Designing a minibinder against a Pseudomonadota sulfotransferase

The surface our binder covers is built mostly from helices. It has a polar face of glutamines and charged side chains, a hydrophobic stretch bordered by arginines, and an aromatic patch off to one side. The target is a sulfotransferase from Pseudomonadota, possibly a single domain of it.

Target sequence: MLQFILDDLPDVCMPTGESHFIIPLFRNQQSFGGLDTHEGMRHLLQTLHNFNSIFLYGDLHGVKFDVDRLADEFLAEGRVTVRDVIAGIFEKNAAGLGKHRWGDKTPYYALHLDKLVAWWPDAKFIHLVRDGRDVALSLFGRQHDFSAYNVYYAAQYWQQYVDVCRTQGSQLPAGQYLEIRYEDVLNDKESAIRAVCDFIGEPCPDMLQQAGHVRSDAALKLKTVRTDNQGKWRRALNAWQIRVFESEAGTTLRQSGYPLLTSARRLPLPLRVFYRLHTVLSIKLYRLLGRNRSKLNFIVRPAESSQASSTP

Starting binder, 67 residues: MTYEEILEAMLKIMKERGYSDSRRRLFRYNFRKFTAGIDDDSELGLFYVILFIILYDLSDDDDDYYF

Predicted complex (target, then binder):
């Protein structure tokens, strides 16, 4: 939702998909040597391709990803670090769409703001928080992708992402972190858009005003987002599930501006341990049955033969 | 031995075993949430904290991508 709003701005380019490769490449940037050579640069670009070719070919509409062509271009431009190659791909995508600013929407990066700031010290971060009880429903719908086999784990999963991101964001320089509730965007899209535009320093487009006669695909998707895509947890979670969720994540819900239905009193220690045991046993069972995909989604093998060693 | 002392010992072991900084950050967060309100001198409390550590380690839901 928010990436479509940002991409509809005249000078901001937001890919529709999720990159996922920035943090792994940050962590492993010392594994890439010889980036001032065609062979070393090809190795990095081939590793990017192997990591997320769907994003590179399907979600970057302003640049055609081609390992050999990009290697020649980046070498000619003097972009010979992992950071500068990644930035170069996004910048070429933006330039191909007539835009100067770029961004990325990858929820995984919420745990890693410190790494993103190390590469881009002036980056601005927008944390879109959704009611964890509605997030739990989404996790249950993809339970084998997220190992979300009980509501206690769903609460733990949601609150750790929110709290870790918020803690890191609060440590950033003033004006580099903005927190917005998903429900506030749904209930007043114009006010949310203005707040975001003010935060990033971009003009707010008047084409989102009355009548809503915007013909872009992003504006059409924005118009089709239903305002009732919130509060579904009240109908879909039973009283015990709500009690359990709030017992674990009640503080994070309150701190995010979500009213509780229960006292949020913590569960007894034996019951907390039982839910953790149930999670472990469910993961082991469904992996044995070949249905759990959570670990496979996060494991990427590096390209073979890092023989791009620099020889003196 | 306080729970904070146990936490720092666990984080040191995790670092020596090559756990990522994000994995260690999440462990610190979850360990502190779990142990909040448990007395350091409770034998029953310590038993559940040891179970938490074991079950956390057996969980295979690392969110990091491996290179």
């Amino acid at each position: 939702m928010l990436q479509f709003i940002l991409d509809d701005l005249p000078d901001v380019c937001m890919p529709t998909g999720e990159s996922h490769f920035i943090i792994p490449l940050f962590r492993n940037q010392q594994s890439f040597g010889g980036l001032d050579t065609h062979e070393g640069m090809r190795h990095l670009l081939q590793t990017l391709h192997n990591f997320n070719s769907i994003f590179l070919y399907g979600d970057l509409h302003g640049v055609k990803f081609d390992v050999d062509r990009l290697a020649d271009e980046f070498l000619a431009e003097g972009r010979v670090t992992v950071r500068d190659v990644i930035a170069g791909i996004f910048e070429k995508n933006a330039a191909g769409l007539g835009k100067h600013r770029w961004g990325d929407k990858t929820p995984y990066y919420a745990l890693h703001l410190d790494k993103l700031v190390a590469w881009w010290p002036d980056a601005k971060f927008i944390h879109l928080v959704r009611d964890g009880r509605d997030v739990a429903l989404s996790l249950f719908g993809r339970q084998h992708d997220f190992s979300a086999y009980n509501v206690y784990y769903a609460a733990q999963y949601w609150q750790q992402y929110v709290d870790v991101c918020r803690t890191q964001g609060s440590q950033l320089p003033a004006g580099q972190y903005l927190e917005i509730r998903y429900e506030d965007v749904l209930n007043d899209k114009e006010s949310a858009i203005r707040a975001v535009c003010d935060f990033i320093g971009e003009p707010c487009p008047d084409m989102l005003q009355q009548a809503g006669h915007v013909r872009s695909d992003a504006a059409l998707k924005l118009k089709t987002v239903r305002t009732d895509n919130q509060g579904k947890w009240r109908r879909a979670l039973n009283a015990w599930q709500i009690r359990v969720f709030e017992s674990e994540a009640g503080t994070t819900l309150r701190q995010s501006g979500y009213p509780l239905l229960t006292s949020a009193r913590r569960l007894p220690l034996p019951l907390r341990v039982f839910y953790r045991l149930h999670t472990v046993l469910s993961i082991k069972l469904y992996r044995l049955l070949g249905r759990n995909r959570s670990k496979l989604n996060f494991i990427v093998r590096p390209a073979e033969s890092s023989q791009a060693s620099s020889t003196p | 031995m306080t729970y904070e002392e146990i936490l720092e010992a666990m984080l040191k072991i995790m670092k020596e075993r090559g756990y990522s900084d994000s994995r260690r950050r999440l462990f610190r967060y979850n360990f502190r949430k779990f142990t909040a309100g448990i007395d350091d001198d409770s034998e029953l409390g310590l038993f559940y904290v040891i179970l938490f550590i074991i079950l956390y380690d057996l969980s295979d839901d690392d969110d990091d991508y491996y290179f």

At the start, the binder's second helix lies along target L111, Q160 and D163, its third follows target L269 to V280, and its tail reaches the patch around target F51 and Y108. Every structure and outcome here comes from prediction, and none has been checked by experiment. Each variant is made from, and compared with, the current lead, which is at first the starting design.

1. Per the model, binding after Y29→H + K33→F moves sharply downward. In the lead, binder Y29 rests against target Q159, Q160 and D163 and hydrogen-bonds to D163, while the backbone of binder K33 bonds to target R266. The variant cannot be placed reliably. Histidine may be too short to stand in for tyrosine, but either substitution could be responsible.

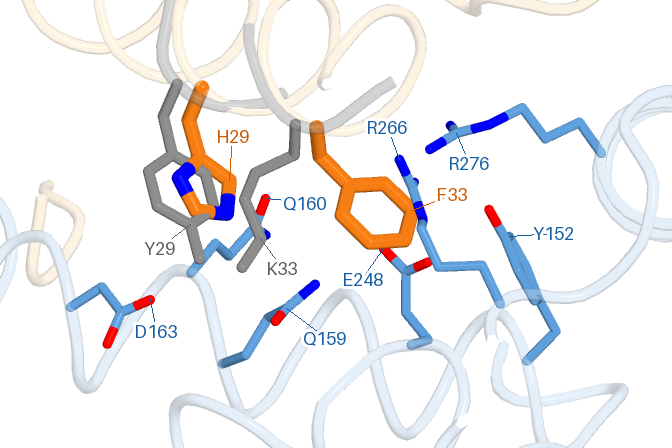
Y29→H + K33→F laid onto the lead's pose near target Q160, D163 and R266, with old side chains gray, new ones orange and target residues blue. Throughout, dashed lines are the polar contacts of just the one model drawn; the text follows the consensus of the predictions, so the two can differ.

2. With L26→A + F34→Y + F52→Y applied, predicted binding is greatly reduced, and no dependable pose emerges. Binder L26 had covered target L111 and Q160, F34 had met target L269 and V273, and F52 had leaned on target R276. Shrinking the leucine while adding hydroxyls to both rings plausibly spoils the nonpolar fit.

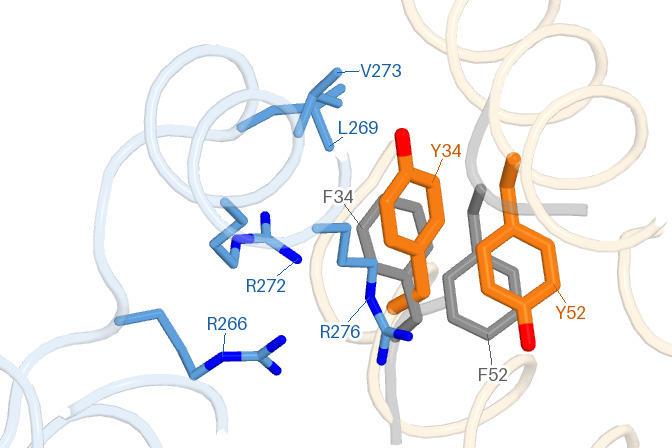
F34→Y + F52→Y with target L269, V273 and R276.

3. Carrying L55→Y + D60→H, the binder is predicted to be badly impaired, and its position becomes uncertain. Binder L55 nestles among target R276, L277 and V280, whereas D60 has no stable partner. That makes crowding by tyrosine the likelier explanation, though the two are not tested apart.

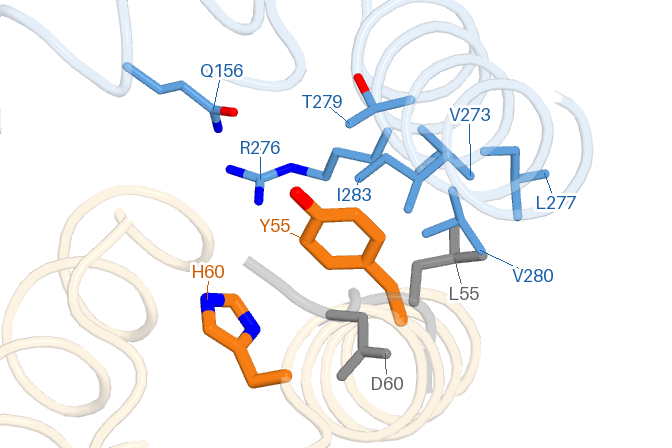
L55→Y + D60→H with target R276, L277 and V280.

4. Computed against the current lead, Y48→F comes out plainly negative for binding. The binder's ring touches target L269, P270 and V273 both before and after, so only the hydroxyl is gone. Elsewhere, binder D64 loses its salt bridge to target R27. The local contacts do not explain the drop.

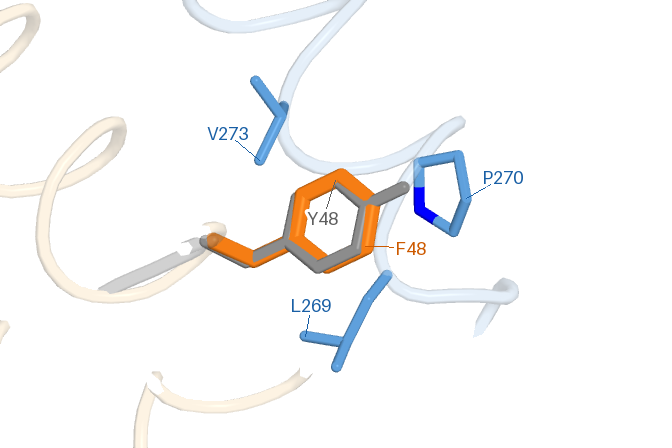
Y48→F with target L269, P270 and V273.

5. For L26→E + N30→F + F52→L, predicted affinity is far down, with no trustworthy pose. Binder position 26 brings a charge toward target L111, position 30 gives up the amide that bonded to target Q160, and position 52 loses the ring beside target R276. Any of these could contribute.

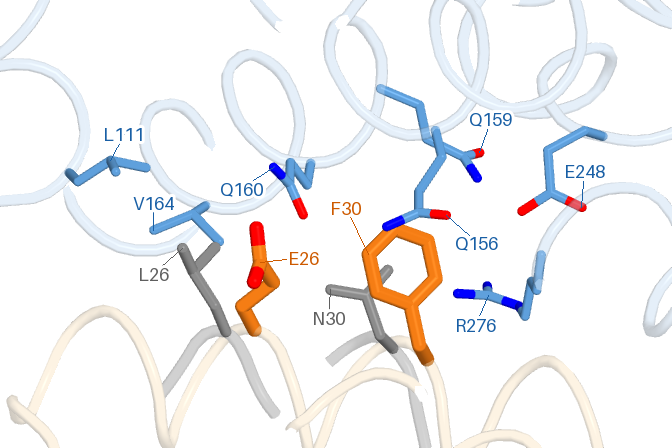
L26→E + N30→F laid onto the lead's pose near target L111 and Q160.

6. In the model, Y29→L + D60→Q + D64→I sends binding steeply downward. The pose shifts, and binder L29 only grazes target V164, with no means of keeping the tyrosine's bond to target D163. Binder Q60 has no lasting partner, and position 64 trades its salt bridge to target R27 for contact with target V280 and I283. Binder K33 now pairs with target E248, but binder L26 leaves target L111, and L55 and L58 leave target V280. The new contacts apparently cannot replace the old.

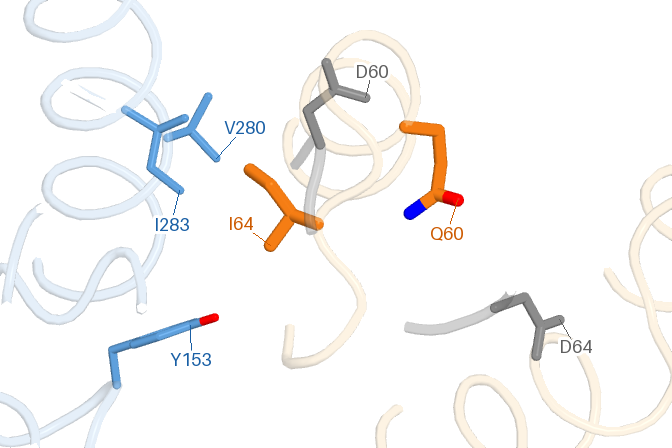
D60→Q + D64→I near target Y153, V280 and I283, with the old binder laid onto the new pose.

7. With L26→I + D62→E + F67→Y in place, expected binding is clearly reduced. The pose moves here too. Binder I26 keeps target L111 but loses Q160, perhaps because isoleucine branches closer to the backbone. Binder Y67 lets go of the patch that phenylalanine occupied, including target P24, L25 and F32. Binder position 62 makes no consistent contact in either form.

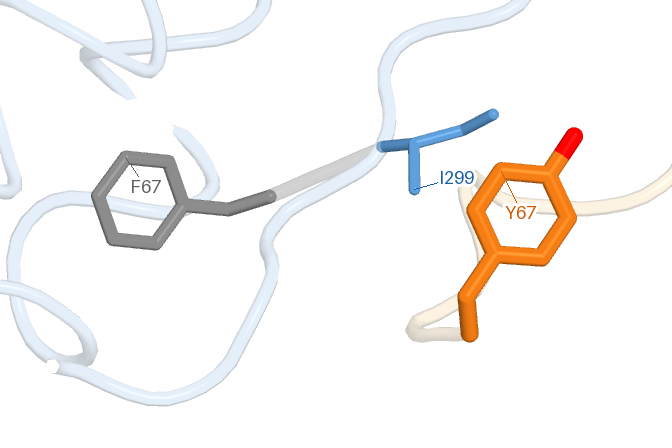
F67→Y near target I299, with the old binder laid onto the new pose.

8. Carrying Y29→S + D64→V, the binder is much weaker in the prediction and finds no convincing pose. Serine keeps a hydroxyl but probably cannot reach target D163, and valine cannot form a salt bridge with target R27. Their shares of the loss are unknown.

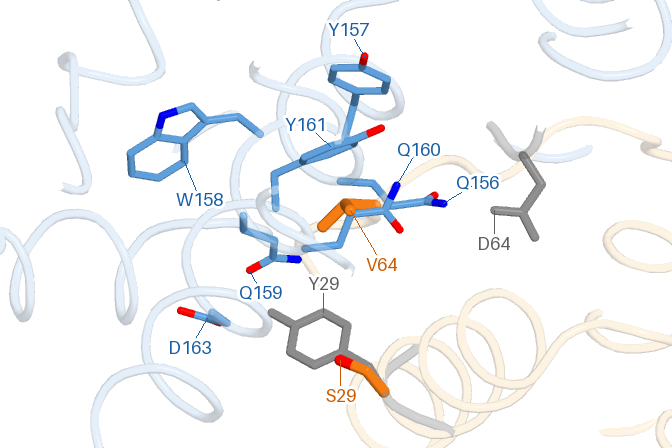
Y29→S + D64→V laid onto the lead's pose near target Q159, Q160 and D163.

9. The computed outcome for R25→P + F67→M is about flat for binding, so the lead stays. Binder R25 had bonded to the backbone of target L111, paired with D114 and touched V164, and proline keeps none of this. Binder M67 settles against target N28 and F51, leaving most of the phenylalanine's partners. Binder D64 loses target R27, while binder D21 gains contact with target K115 and binder S22 bonds to target Y108. These gains, and relief from the arginine's like charge near target K115, may offset the losses.

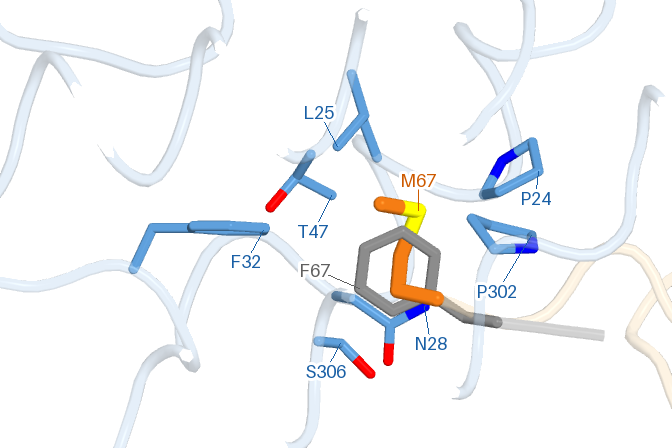
F67→M with target P24, L25, N28 and F32.

10. Predicted affinity for Y29→R + D61→N is strongly down, and the model cannot settle on a pose. Arginine could in principle pair with target D163, but it lacks the tyrosine's rigid ring. Binder D61 has no regular partner in the lead, so suspicion falls mainly on position 29.

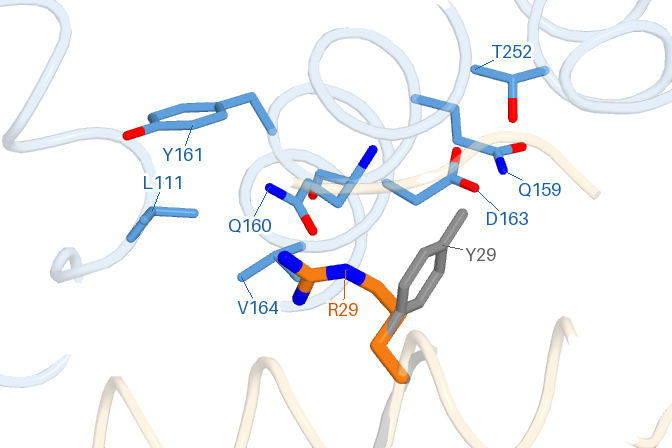
Y29→R laid onto the lead's pose near target Q159, Q160 and D163.

11. According to the model, binding after A36→E moves clearly upward, and this variant becomes the current lead. In this binder loop, the alanine's backbone had bonded to target R266, whereas the glutamate only brushes it. An acid beside an arginine may bring general electrostatic attraction, but no salt bridge appears, so the contacts leave the gain unexplained.

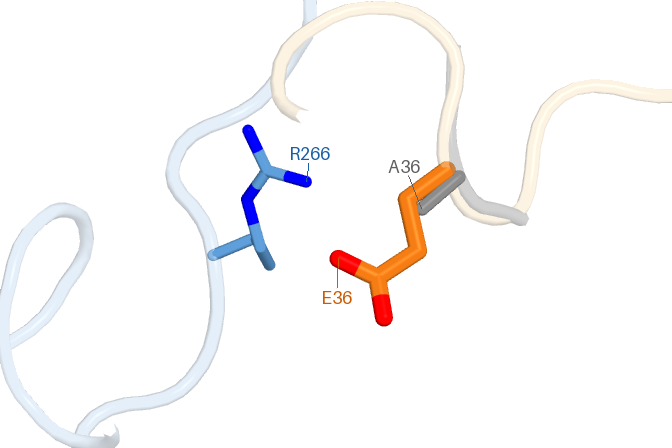
A36→E with target R266.

12. With S20→T + S22→T + Y56→W applied, predicted binding is plainly enhanced, and all three are carried forward. Binder T20 lies against target R27, which serine only skimmed. Binder T22 keeps the hydrogen bond to R27 and adds both a bond and close contact to target H112. Binder W56, like the tyrosine, scarcely meets target R276. Elsewhere, binder D21 pairs with target R27, K33 contacts target E248, and D64 bonds to target Y108. Threonine keeps serine's hydroxyl and adds a methyl, a plausible route to a snugger fit, though no substitution is isolated.

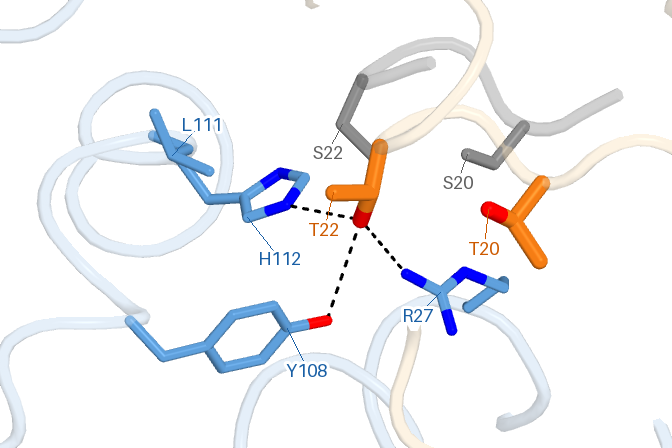
S20→T + S22→T with target R27, Y108 and H112.

13. Carrying I6→L + S59→A, the binder is distinctly improved in modelled binding and takes over as lead. Binder position 6, in the first helix, has no persistent target contact either way. Binder S59 lightly touched target V280 and I283, and alanine extends this faint contact to R276 and R287. Binder K33 loses target E248. Leucine and alanine both favor helices, so a steadier binder is one possibility, but the contacts say little.

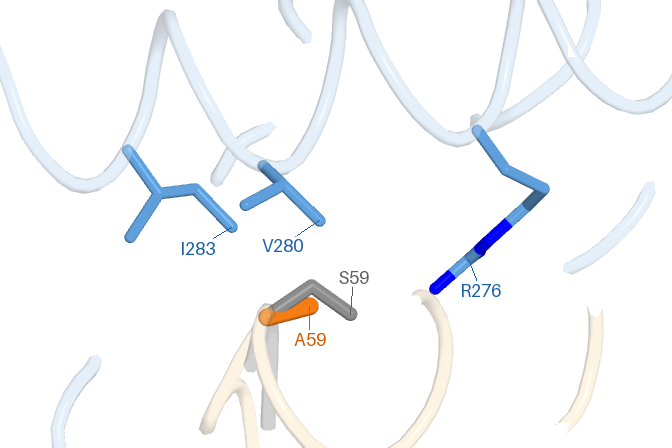
S59→A with target R276, V280 and I283.

14. Computed against the current lead, L26→D + E36→A is heavily negative for binding. Binder D26 hydrogen-bonds to target Q160 but abandons L111. Nearby, binder T22 loses its bond to target H112, and binder R25 its salt bridge to target D114. Binder A36 recovers the backbone bond to target R266, and D61 gains a salt bridge to target R287. Losing the leucine probably loosens the second helix, although this variant also undoes an earlier favorable substitution.

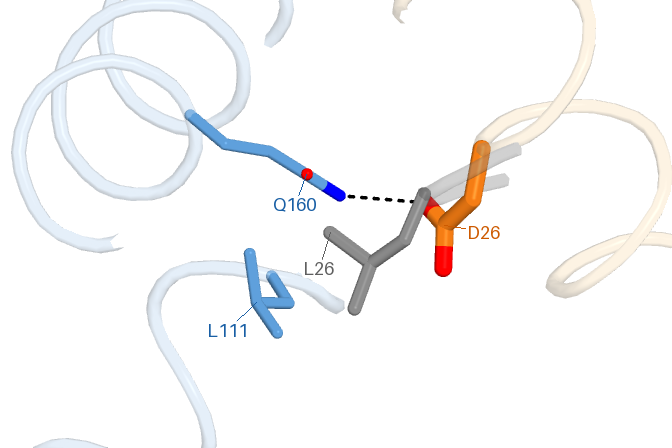
L26→D with target L111 and Q160.

15. For Y29→E + L55→M, predicted affinity is far down. Binder E29 retains only a glancing contact with target V164, and its charge may be repelled by target D163. Binder M55 holds target R276 and L277 but loses V280. Binder L26 also slips off target L111, and new bonds from binder N30 and K33 to target R276 and E248 apparently do not compensate.

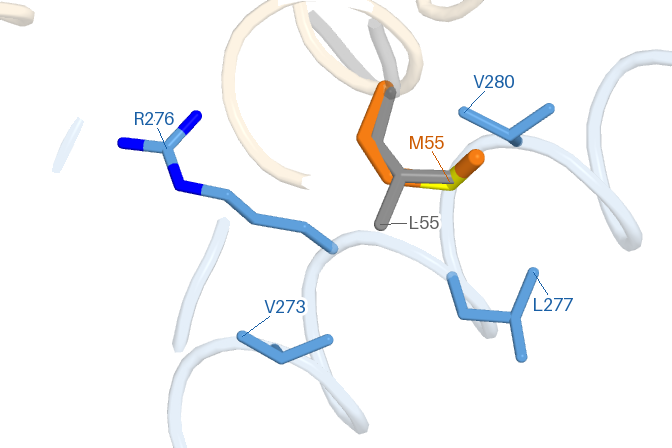
L55→M with target R276, L277 and V280.

The best design is variant 13, which carries I6→L + S20→T + S22→T + A36→E + Y56→W + S59→A. It has a confidently modelled interface and is predicted to bind far better than the start.

Final sequence: MTYEELLEAMLKIMKERGYTDTRRRLFRYNFRKFTEGIDDDSELGLFYVILFIILWDLADDDDDYYF

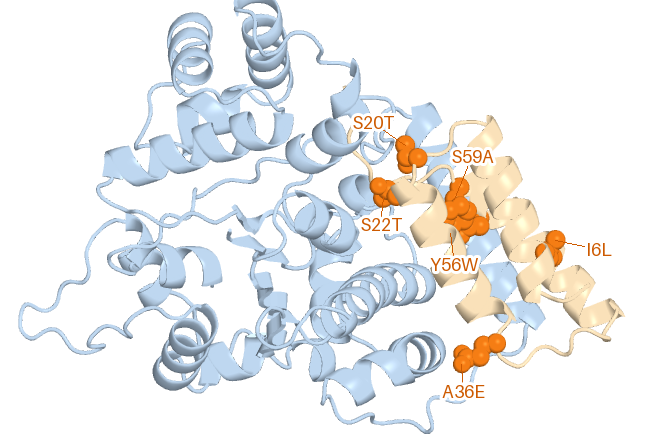
The final complex, with the target pale blue, the binder pale orange and side chains that differ from the start as orange spheres.

So what does this target want? On the binder's second helix, the predictions favor tyrosine at 29, spanning target Q159 to V164 and bonding to D163, and leucine at 26 against target L111. Every variant replacing either fares worse, though always with other substitutions alongside. Along target L269 to V280, they favor keeping the binder's nonpolar row of F34, L51, L55 and L58, with tyrosine rather than phenylalanine at 48.

At the edges, the predictions favor glutamate at binder 36 near target R266 and, as part of a combined change, threonines at 20 and 22 beside target R27 and H112. In the final model the tail also contributes: binder D60 pairs with target R287 and K295, D64 pairs with target R27, and Y65 and F67 cover the patch around target F51. Binder R25 and F67 look more negotiable, since replacing them together changes little. What the predictions discourage is a smaller or charged residue at binder 26 or 29, and combinations that put tyrosine or methionine at 55.